# Mutating an antibody Fv against NlpD

Our target was the murein hydrolase activator NlpD, from Betaproteobacteria.

Target sequence: MAWAWPTEGKMTKGYSDSNKGIEISGRMGQPVLAAGDGKVVYSGAGLRGYGKLIIIKHNKTFLSAYAHNSQLLVKEGQTVKKGQKIAEMGNTDADQVKLHFEIRRYGKPVDPMQYLEHKS

Starting Fv, numbered sequentially along each chain: VH: QVQLVQSGAEVKKPGASVKVSCKASGYTFTNYNLHWVRQAPGQGLEWMGETNPESGSTTYNEKFKGKATMTRDTSTSTAYMELSSLRSEDTAVYYCTISRPPTNALEYWGQGTLVTVSS VL: DIVMTQTPLSLSVTPGQPASISCRSSQSLVNLLGNNVLEWYLQKPGQSPKLLIYKASNRASGVPDRFSGSGSGTDFTLKISRVEAEDVGVYYCFQGVGKVVTFGQGTKLEIK

Structure prediction before any mutation:
Amino acid sequence: MAWAWPTEGKMTKGYSDSNKGIEISGRMGQPVLAAGDGKVVYSGAGLRGYGKLIIIKHNKTFLSAYAHNSQLLVKEGQTVKKGQKIAEMGNTDADQVKLHFEIRRYGKPVDPMQYLEHKS
Amino acid sequence: QVQLVQSGAEVKKPGASVKVSCKASGYTFTNYNLHWVRQAPGQGLEWMGETNPESGSTTYNEKFKGKATMTRDTSTSTAYMELSSLRSEDTAVYYCTISRPPTNALEYWGQGTLVTVSS
Amino acid sequence: DIVMTQTPLSLSVTPGQPASISCRSSQSLVNLLGNNVLEWYLQKPGQSPKLLIYKASNRASGVPDRFSGSGSGTDFTLKISRVEAEDVGVYYCFQGVGKVVTFGQGTKLEIK
Repeated sequence: MAWAWPTEGKMTKGYSDSNKGIEISGRMGQPVLAAGDGKVVYSGAGLRGYGKLIIIKHNKTFLSAYAHNSQLLVKEGQTVKKGQKIAEMGNTDADQVKLHFEIRRYGKPVDPMQYLEHKS
Repeated sequence: QVQLVQSGAEVKKPGASVKVSCKASGYTFTNYNLHWVRQAPGQGLEWMGETNPESGSTTYNEKFKGKATMTRDTSTSTAYMELSSLRSEDTAVYYCTISRPPTNALEYWGQGTLVTVSS
Repeated sequence: DIVMTQTPLSLSVTPGQPASISCRSSQSLVNLLGNNVLEWYLQKPGQSPKLLIYKASNRASGVPDRFSGSGSGTDFTLKISRVEAEDVGVYYCFQGVGKVVTFGQGTKLEIK
């Protein structure tokens, strides 16, 4: 599948042993978009440390997670398309306004920079 | 520096109530849930519940519903836990704690508040 | 509620020797993102608990590398490769997966 960037902004933190995704700075309320087609399997604030969180199952291989949102615009069970606005950026469970974005391959975290489309 | 500073020890009689405070500093109070943990003398740690300081919404361990009431005041960055209808088995140290990045675990703890219930 | 069972409940260890504490959960601690949300805490005498290990195997800042965590799903282990006098206290495992989060009973570590 082809992955789109989930939001605009500057990447402030990359994938590492201590950060299992990437972090993108932005403004409160900034659009957060689905990085690919899929089904929302989680929309809520029940996973400690992620704030208001969306998880999308894209296929049998991949999930993506969208953390720290100020507002969630989609519900569990909902089908979404690549580029659809699914949330607004926030700072829930965070020190600053940002998106924390993860890609999981067969449940394991992977570096999103290996998957996201190259920007010129 | 993240700090959680709790109110001082209390001695109460059975049937009374007590309100323990937890004043937070060094972080944005409304961004992280605040948890309460109990430790009876000589015993282990027991999670009582957590409050979302932004909304005031609380999740309780079922054991403490009706016994504990957790609140907060965002203008003073202070969380509160009130225990009602105190009994001798409510004698314990009560901790407040929060989780923050990067661990997202209970990394920052208050010093504890001893509540003693005796006749 | 997810029940957390620690073994042993008490340990007496000669300084310099290894120690191992087991924690078993009644349900899988793997969350929707595939993380094992299992933590280890040390409470030294007279102190508040301190975080040692998060997400089953990651050491918290300032924790010596003689402490290691392992395991997944329902079975987890904390190991101390060489016990030192400062390691005395009660060790708790903790699950952060359920709506109601829970501690194990604790394991008291003493020096022989």

Every structure and effect described here came from a computed prediction, not a measurement.

## The CDR3 loops and their CDR1 neighbours

We began with light V97→Y, in CDR-L3, where the valine had no lasting contact with the target. From what the model said, this mutation likely diminished binding relative to the starting design, our first baseline. The variant could not be placed reliably on the target, so its contacts offered no explanation.

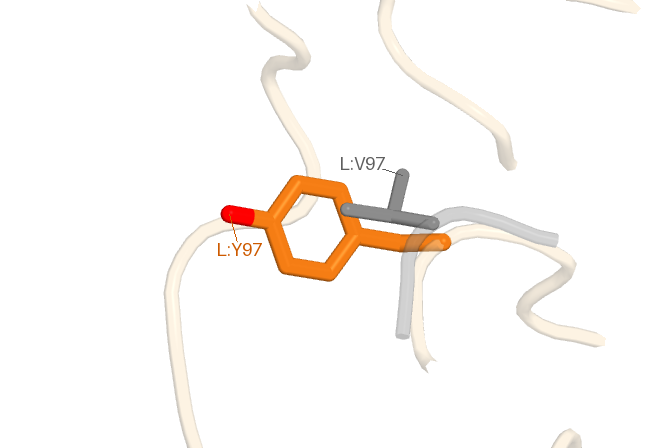
Light V97→Y, with no target residue near enough to draw; close-ups show the old side chain in gray, the new in orange and target residues in blue. Throughout, dashed lines are the polar contacts of just the one model drawn; some don't hold up in repeat predictions, and the text doesn't count them.

Next came heavy N104→L, in CDR-H3. The asparagine lay against target G49, and its backbone hydrogen-bonded to target R48. Carrying leucine, the Fv was predicted to be a weaker binder than the baseline. Its position was uncertain, but perhaps a branched, greasy side chain fitted poorly against that target loop.

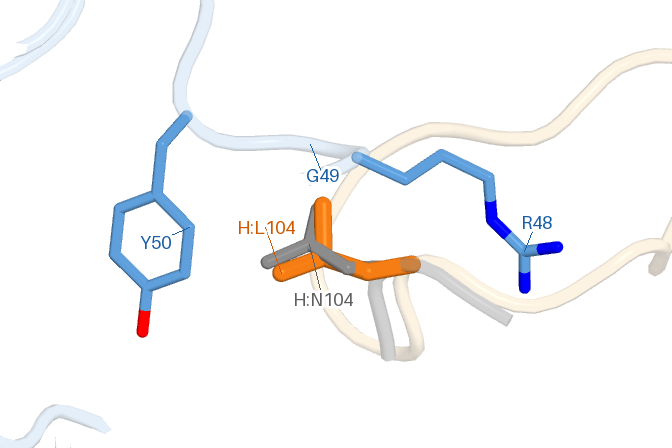
Heavy N104→L, with target R48, G49 and Y50.

Heavy Y32→H changed a CDR-H1 tyrosine that rested on target D93 and A94 and hydrogen-bonded to the backbone of target A94 and D95. Following this mutation, predicted binding was essentially unaltered, and we kept tyrosine. Histidine covered the same two residues and bonded to target D95, suggesting that one polar ring could stand in for another.

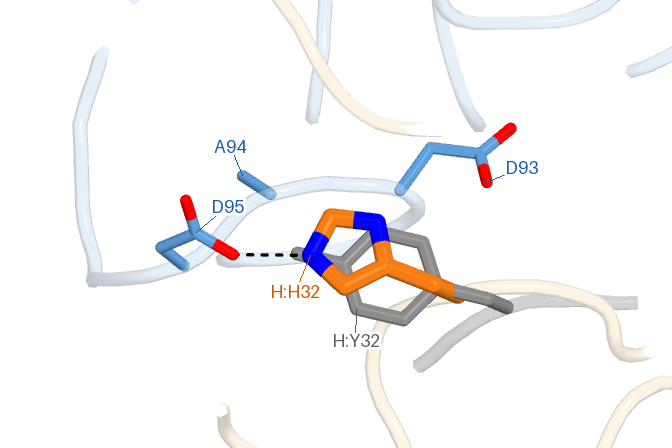
Heavy Y32→H, with target D93, A94 and D95.

Over in CDR-L1, light G34→A added a methyl group where glycine just grazed target R104. By the model's account, this likely had no real effect on binding, so glycine stayed. Alanine only brushed target R104 and G107, presumably too lightly to matter.

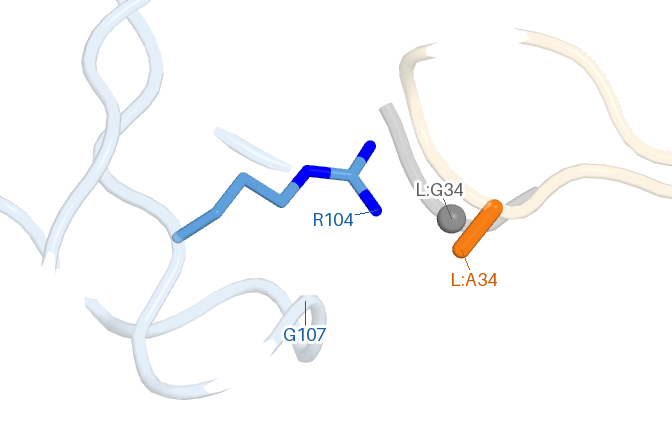
Light G34→A, with target R104 and G107.

Heavy R100→N replaced the CDR-H3 arginine that formed a salt bridge with target D95. With asparagine, the Fv was expected to bind less well than the baseline. No dependable arrangement emerged, though a short, neutral amide could not supply that charge pair, which plausibly explained the loss.

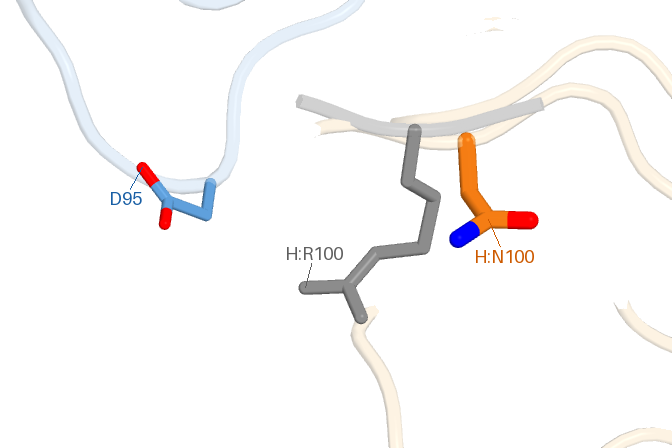
Heavy R100→N, with target D95.

Light G34→F took us back to the glycine at the edge of target R104. After this change, modelled binding was reduced. The model gave no clear placement; with alanine tolerated, a reasonable inference was that the position had room for a methyl group but not a phenyl ring.

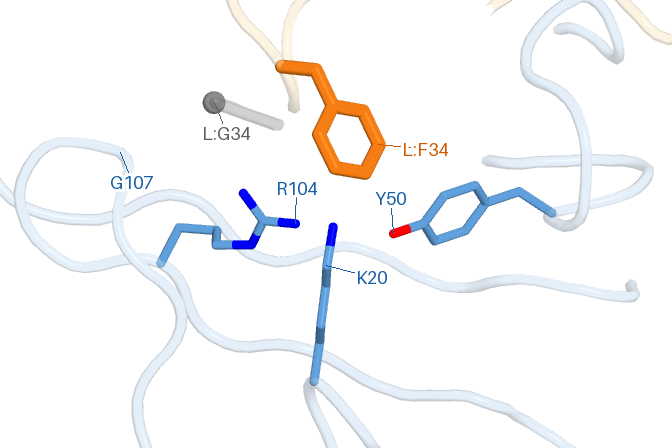
Light G34→F, with target K20, Y50, R104 and G107.

## The light-chain loops and the base of CDR-H3

Still on the starting design, we came to light L32→K. This CDR-L1 leucine sat against target Y42 and I55. According to the model, the mutation likely enhanced binding greatly, and the variant became the baseline. Lysine gave up target I55, kept target Y42 and formed a salt bridge with target E76. Elsewhere, heavy N104 settled against target R48. Lysine probably suited this spot because its hydrocarbon stem could lie on an aromatic ring while its charged tip reached an acid.

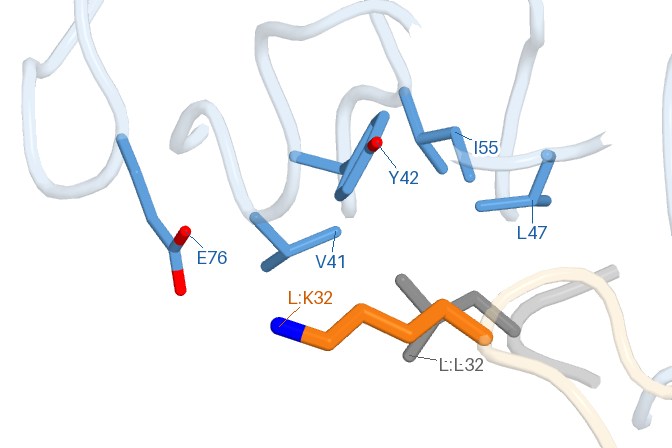
Light L32→K, with target V41, Y42, L47, I55 and E76.

Light G96→P altered a CDR-L3 glycine whose backbone hydrogen-bonded to target R48. Carrying proline, the Fv was predicted to be a far weaker binder than the new baseline. We had no trustworthy structure to inspect, but proline restricts the backbone and may have prevented the shape that this bond required.

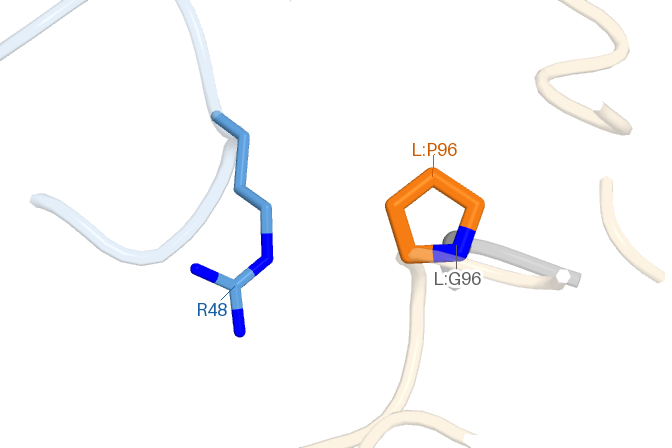
Light G96→P, with target R48.

Then came light N35→Y, in CDR-L1. The asparagine, initially hydrogen-bonded to target Y50, was by now bonded to target R104. Following the mutation, computed binding was reduced. Yet tyrosine hydrogen-bonded to target Y50, E102 and R104 and pressed against the first and last of these, while heavy S99 met target R48. Those contacts did not explain the decline, a reminder that a busier interface need not be a better one.

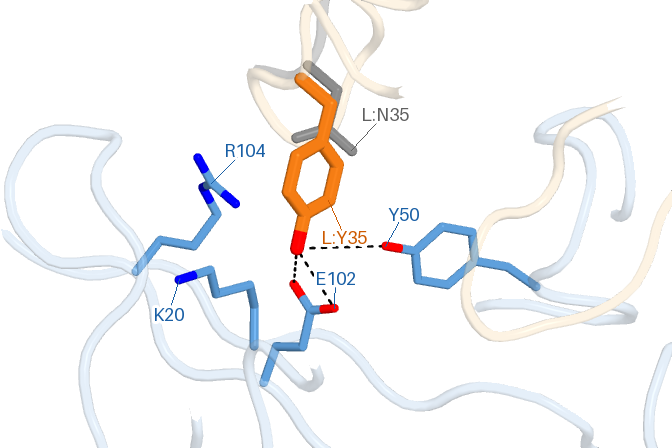
Light N35→Y, with target K20, Y50, E102 and R104.

Heavy E107→I removed a CDR-H3 glutamate that had no consistent partner on the target. The model indicated that this likely diminished binding sharply. Isoleucine found no partner either, but light K32 lost its bridge to target E76, and heavy N104 lost its packing against target R48. The glutamate may have helped indirectly, by supporting the loop's shape or the Fv's angle of approach.

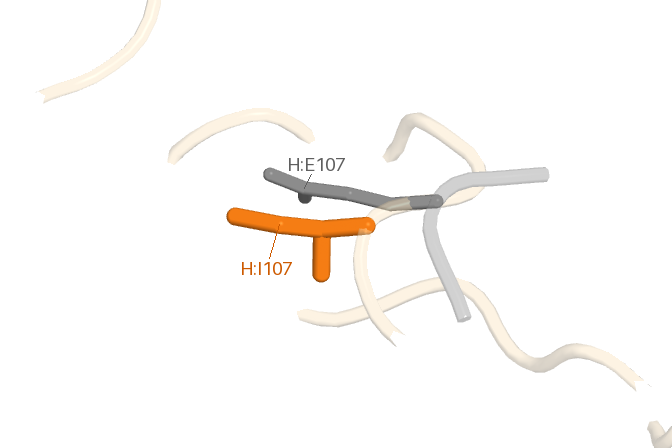
Heavy E107→I, with no target residue close enough to show.

Light V101→W enlarged a CDR-L3 valine that only skimmed target R48. With tryptophan, the Fv was expected to be a weaker binder than the baseline. The ring did lie against target R48, so that contact left the result unexplained; its bulk may have crowded neighbouring loops.

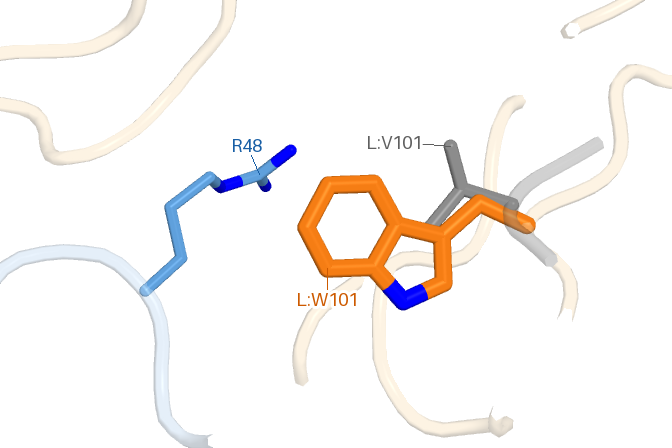
Light V101→W, with target R48.

## CDR-H1 and CDR-H2

Our baseline still carried only light L32→K when we tried heavy Y32→K. Here the tyrosine covered target D93, A94 and D95, hydrogen-bonding to the backbone of the latter two and to the side chain of target D95. Following this mutation, predicted binding fell. Lysine made a salt bridge and a hydrogen bond with target D93 alone, and heavy S99 replaced heavy N104 in packing against target R48. Apparently, one charge pair could not make up for a ring spanning the loop.

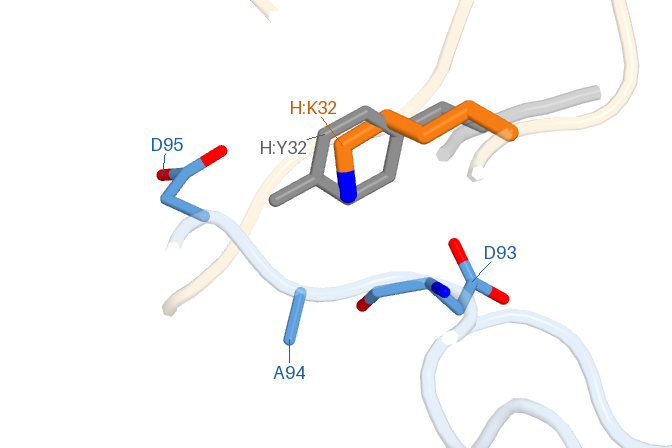
Heavy Y32→K, with target D93, A94 and D95.

Heavy Y32→Q put a neutral amide in place of that same ring over target D93 to D95. From what the model said, this likely diminished binding by a wide margin. Glutamine hardly reached those three residues. The bridge from light K32 to target E76 also disappeared, as did the packing of heavy N104 against target R48. Taken with histidine and lysine, this suggested that polarity alone was insufficient and that a flat ring helped seat the Fv.

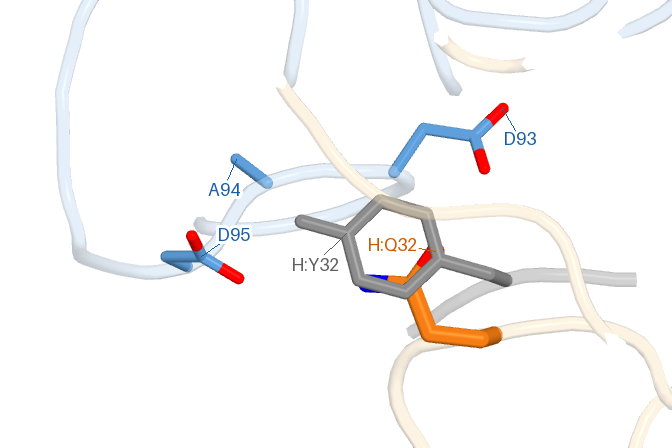
Heavy Y32→Q, with target D93, A94 and D95.

In CDR-H2, heavy S55→D changed a serine with no persistent target contact. Carrying aspartate, the Fv was predicted to be a stronger binder, and this variant became the baseline. The aspartate made no persistent contact either, so the interface gave us no direct reason for the gain.

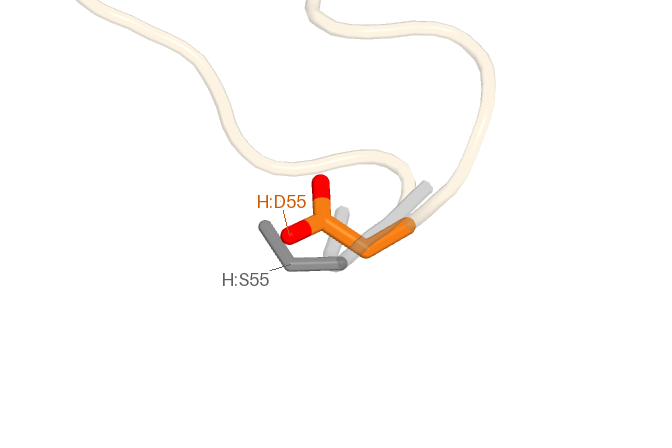
Heavy S55→D, with no target residue near enough to draw.

## CDR-L1 and the heavy-chain loops

Light N35→D revisited the asparagine that hydrogen-bonded to target R104. After this mutation, modelled binding was enhanced, and we carried it into the baseline. The hydrogen bond became a salt bridge. Meanwhile, heavy P101 came to rest on target G49, and heavy N104 gained a hydrogen bond to the backbone of target R48. Unlike the bulky tyrosine, aspartate offered a complementary charge at almost the same size, which was probably its advantage.

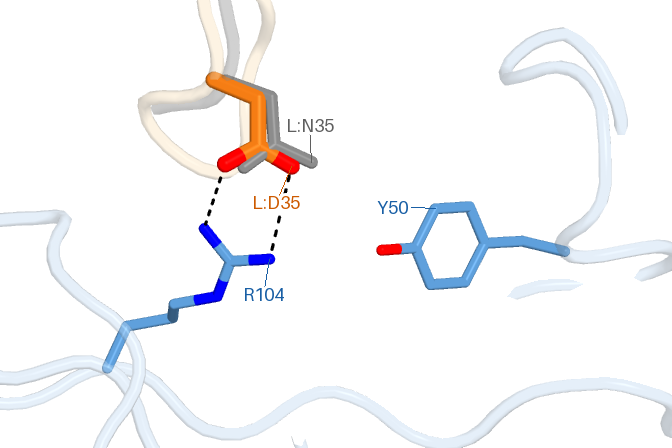
Light N35→D, with target Y50 and R104.

Heavy E54→R reversed the charge of a CDR-H2 glutamate that had no regular target partner. By the model's account, this likely had little effect on binding, and the baseline stood. Arginine hydrogen-bonded to target N91, and heavy N31 leaned on target A94, but the two contacts just gained by heavy P101 and N104 were lost. Gains and losses may have cancelled.

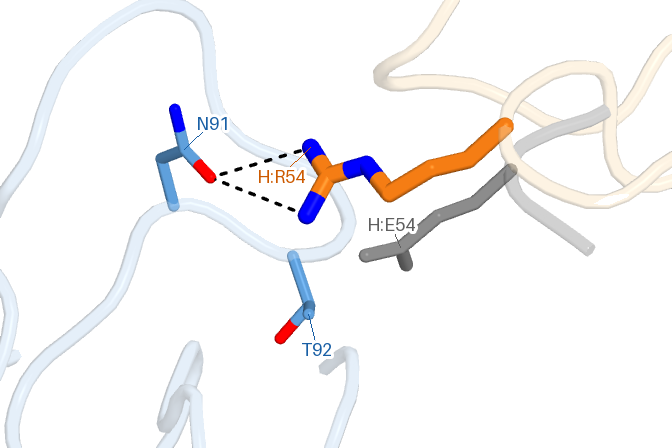
Heavy E54→R, with target N91 and T92.

Heavy N104→P replaced an asparagine that now lay against target R48 and G49, bonding to the arginine through both its backbone and its side chain. With proline, the Fv was predicted to bind about as well as the baseline, so asparagine stayed. Proline retained only the bond from its backbone. Heavy P101 left target G49, while heavy S99 met target R48 and heavy Y32 bonded to the backbone of target A94. The amide thus seemed dispensable, and leucine's earlier difficulty may have been one of shape.

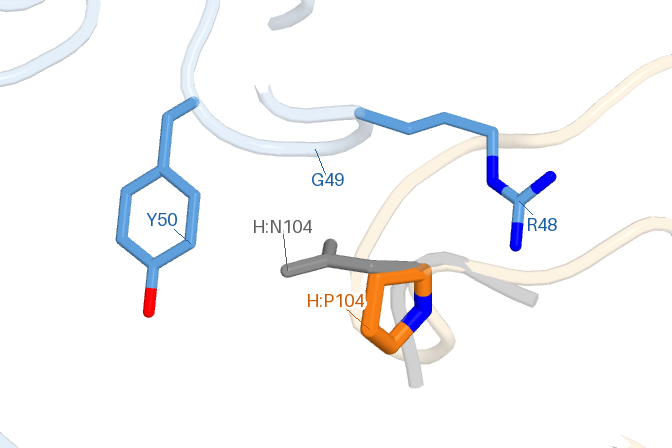
Heavy N104→P, with target R48, G49 and Y50.

## The whole interface

The best design combined light L32→K / light N35→D / heavy S55→D. It was predicted to bind far better than the starting Fv, and its interface was modelled with confidence.

Final sequence: VH: QVQLVQSGAEVKKPGASVKVSCKASGYTFTNYNLHWVRQAPGQGLEWMGETNPEDGSTTYNEKFKGKATMTRDTSTSTAYMELSSLRSEDTAVYYCTISRPPTNALEYWGQGTLVTVSS VL: DIVMTQTPLSLSVTPGQPASISCRSSQSLVNKLGDNVLEWYLQKPGQSPKLLIYKASNRASGVPDRFSGSGSGTDFTLKISRVEAEDVGVYYCFQGVGKVVTFGQGTKLEIK

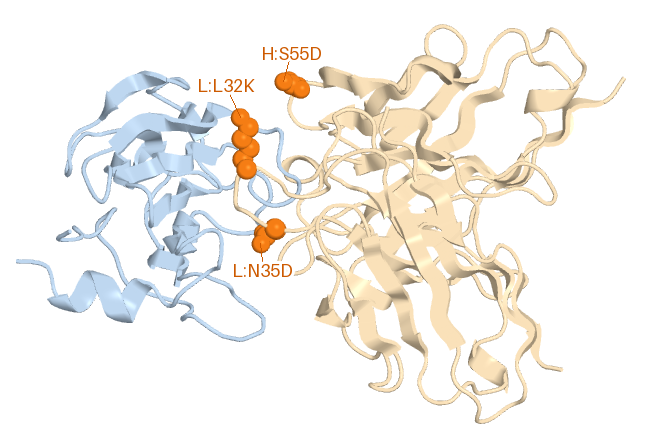
The final complex, with the target in pale blue, the binder in pale orange and the side chains changed from the start as orange spheres.

So what did this target want? On the light chain, the predictions favored matched charges around a hydrophobic patch. Light K32 paired with target E76, light D35 with target R104, and the untested light E39 with target R48. Light N31 and L33, also untested, covered target L47, with the leucine extending to target Y50 and I55. Light K55 remained near the like charge of target R104, a possible liability that no variant probed.

On the heavy chain, the predictions favored a polar ring at position 32 over target D93 to D95, and arginine at 100 opposite target D95. At heavy 104, they accepted asparagine or proline, both presenting their backbone to target R48. They also preferred acids at heavy 55 and 107, although neither had a steady partner.

The predictions argued against large aromatics at light 34, 35, 97 and 101, proline at light 96, leucine at heavy 104, and flexible side chains in place of the ring at heavy 32. Above all, they favored adding a complementary charge where the new side chain could keep much of the existing fit.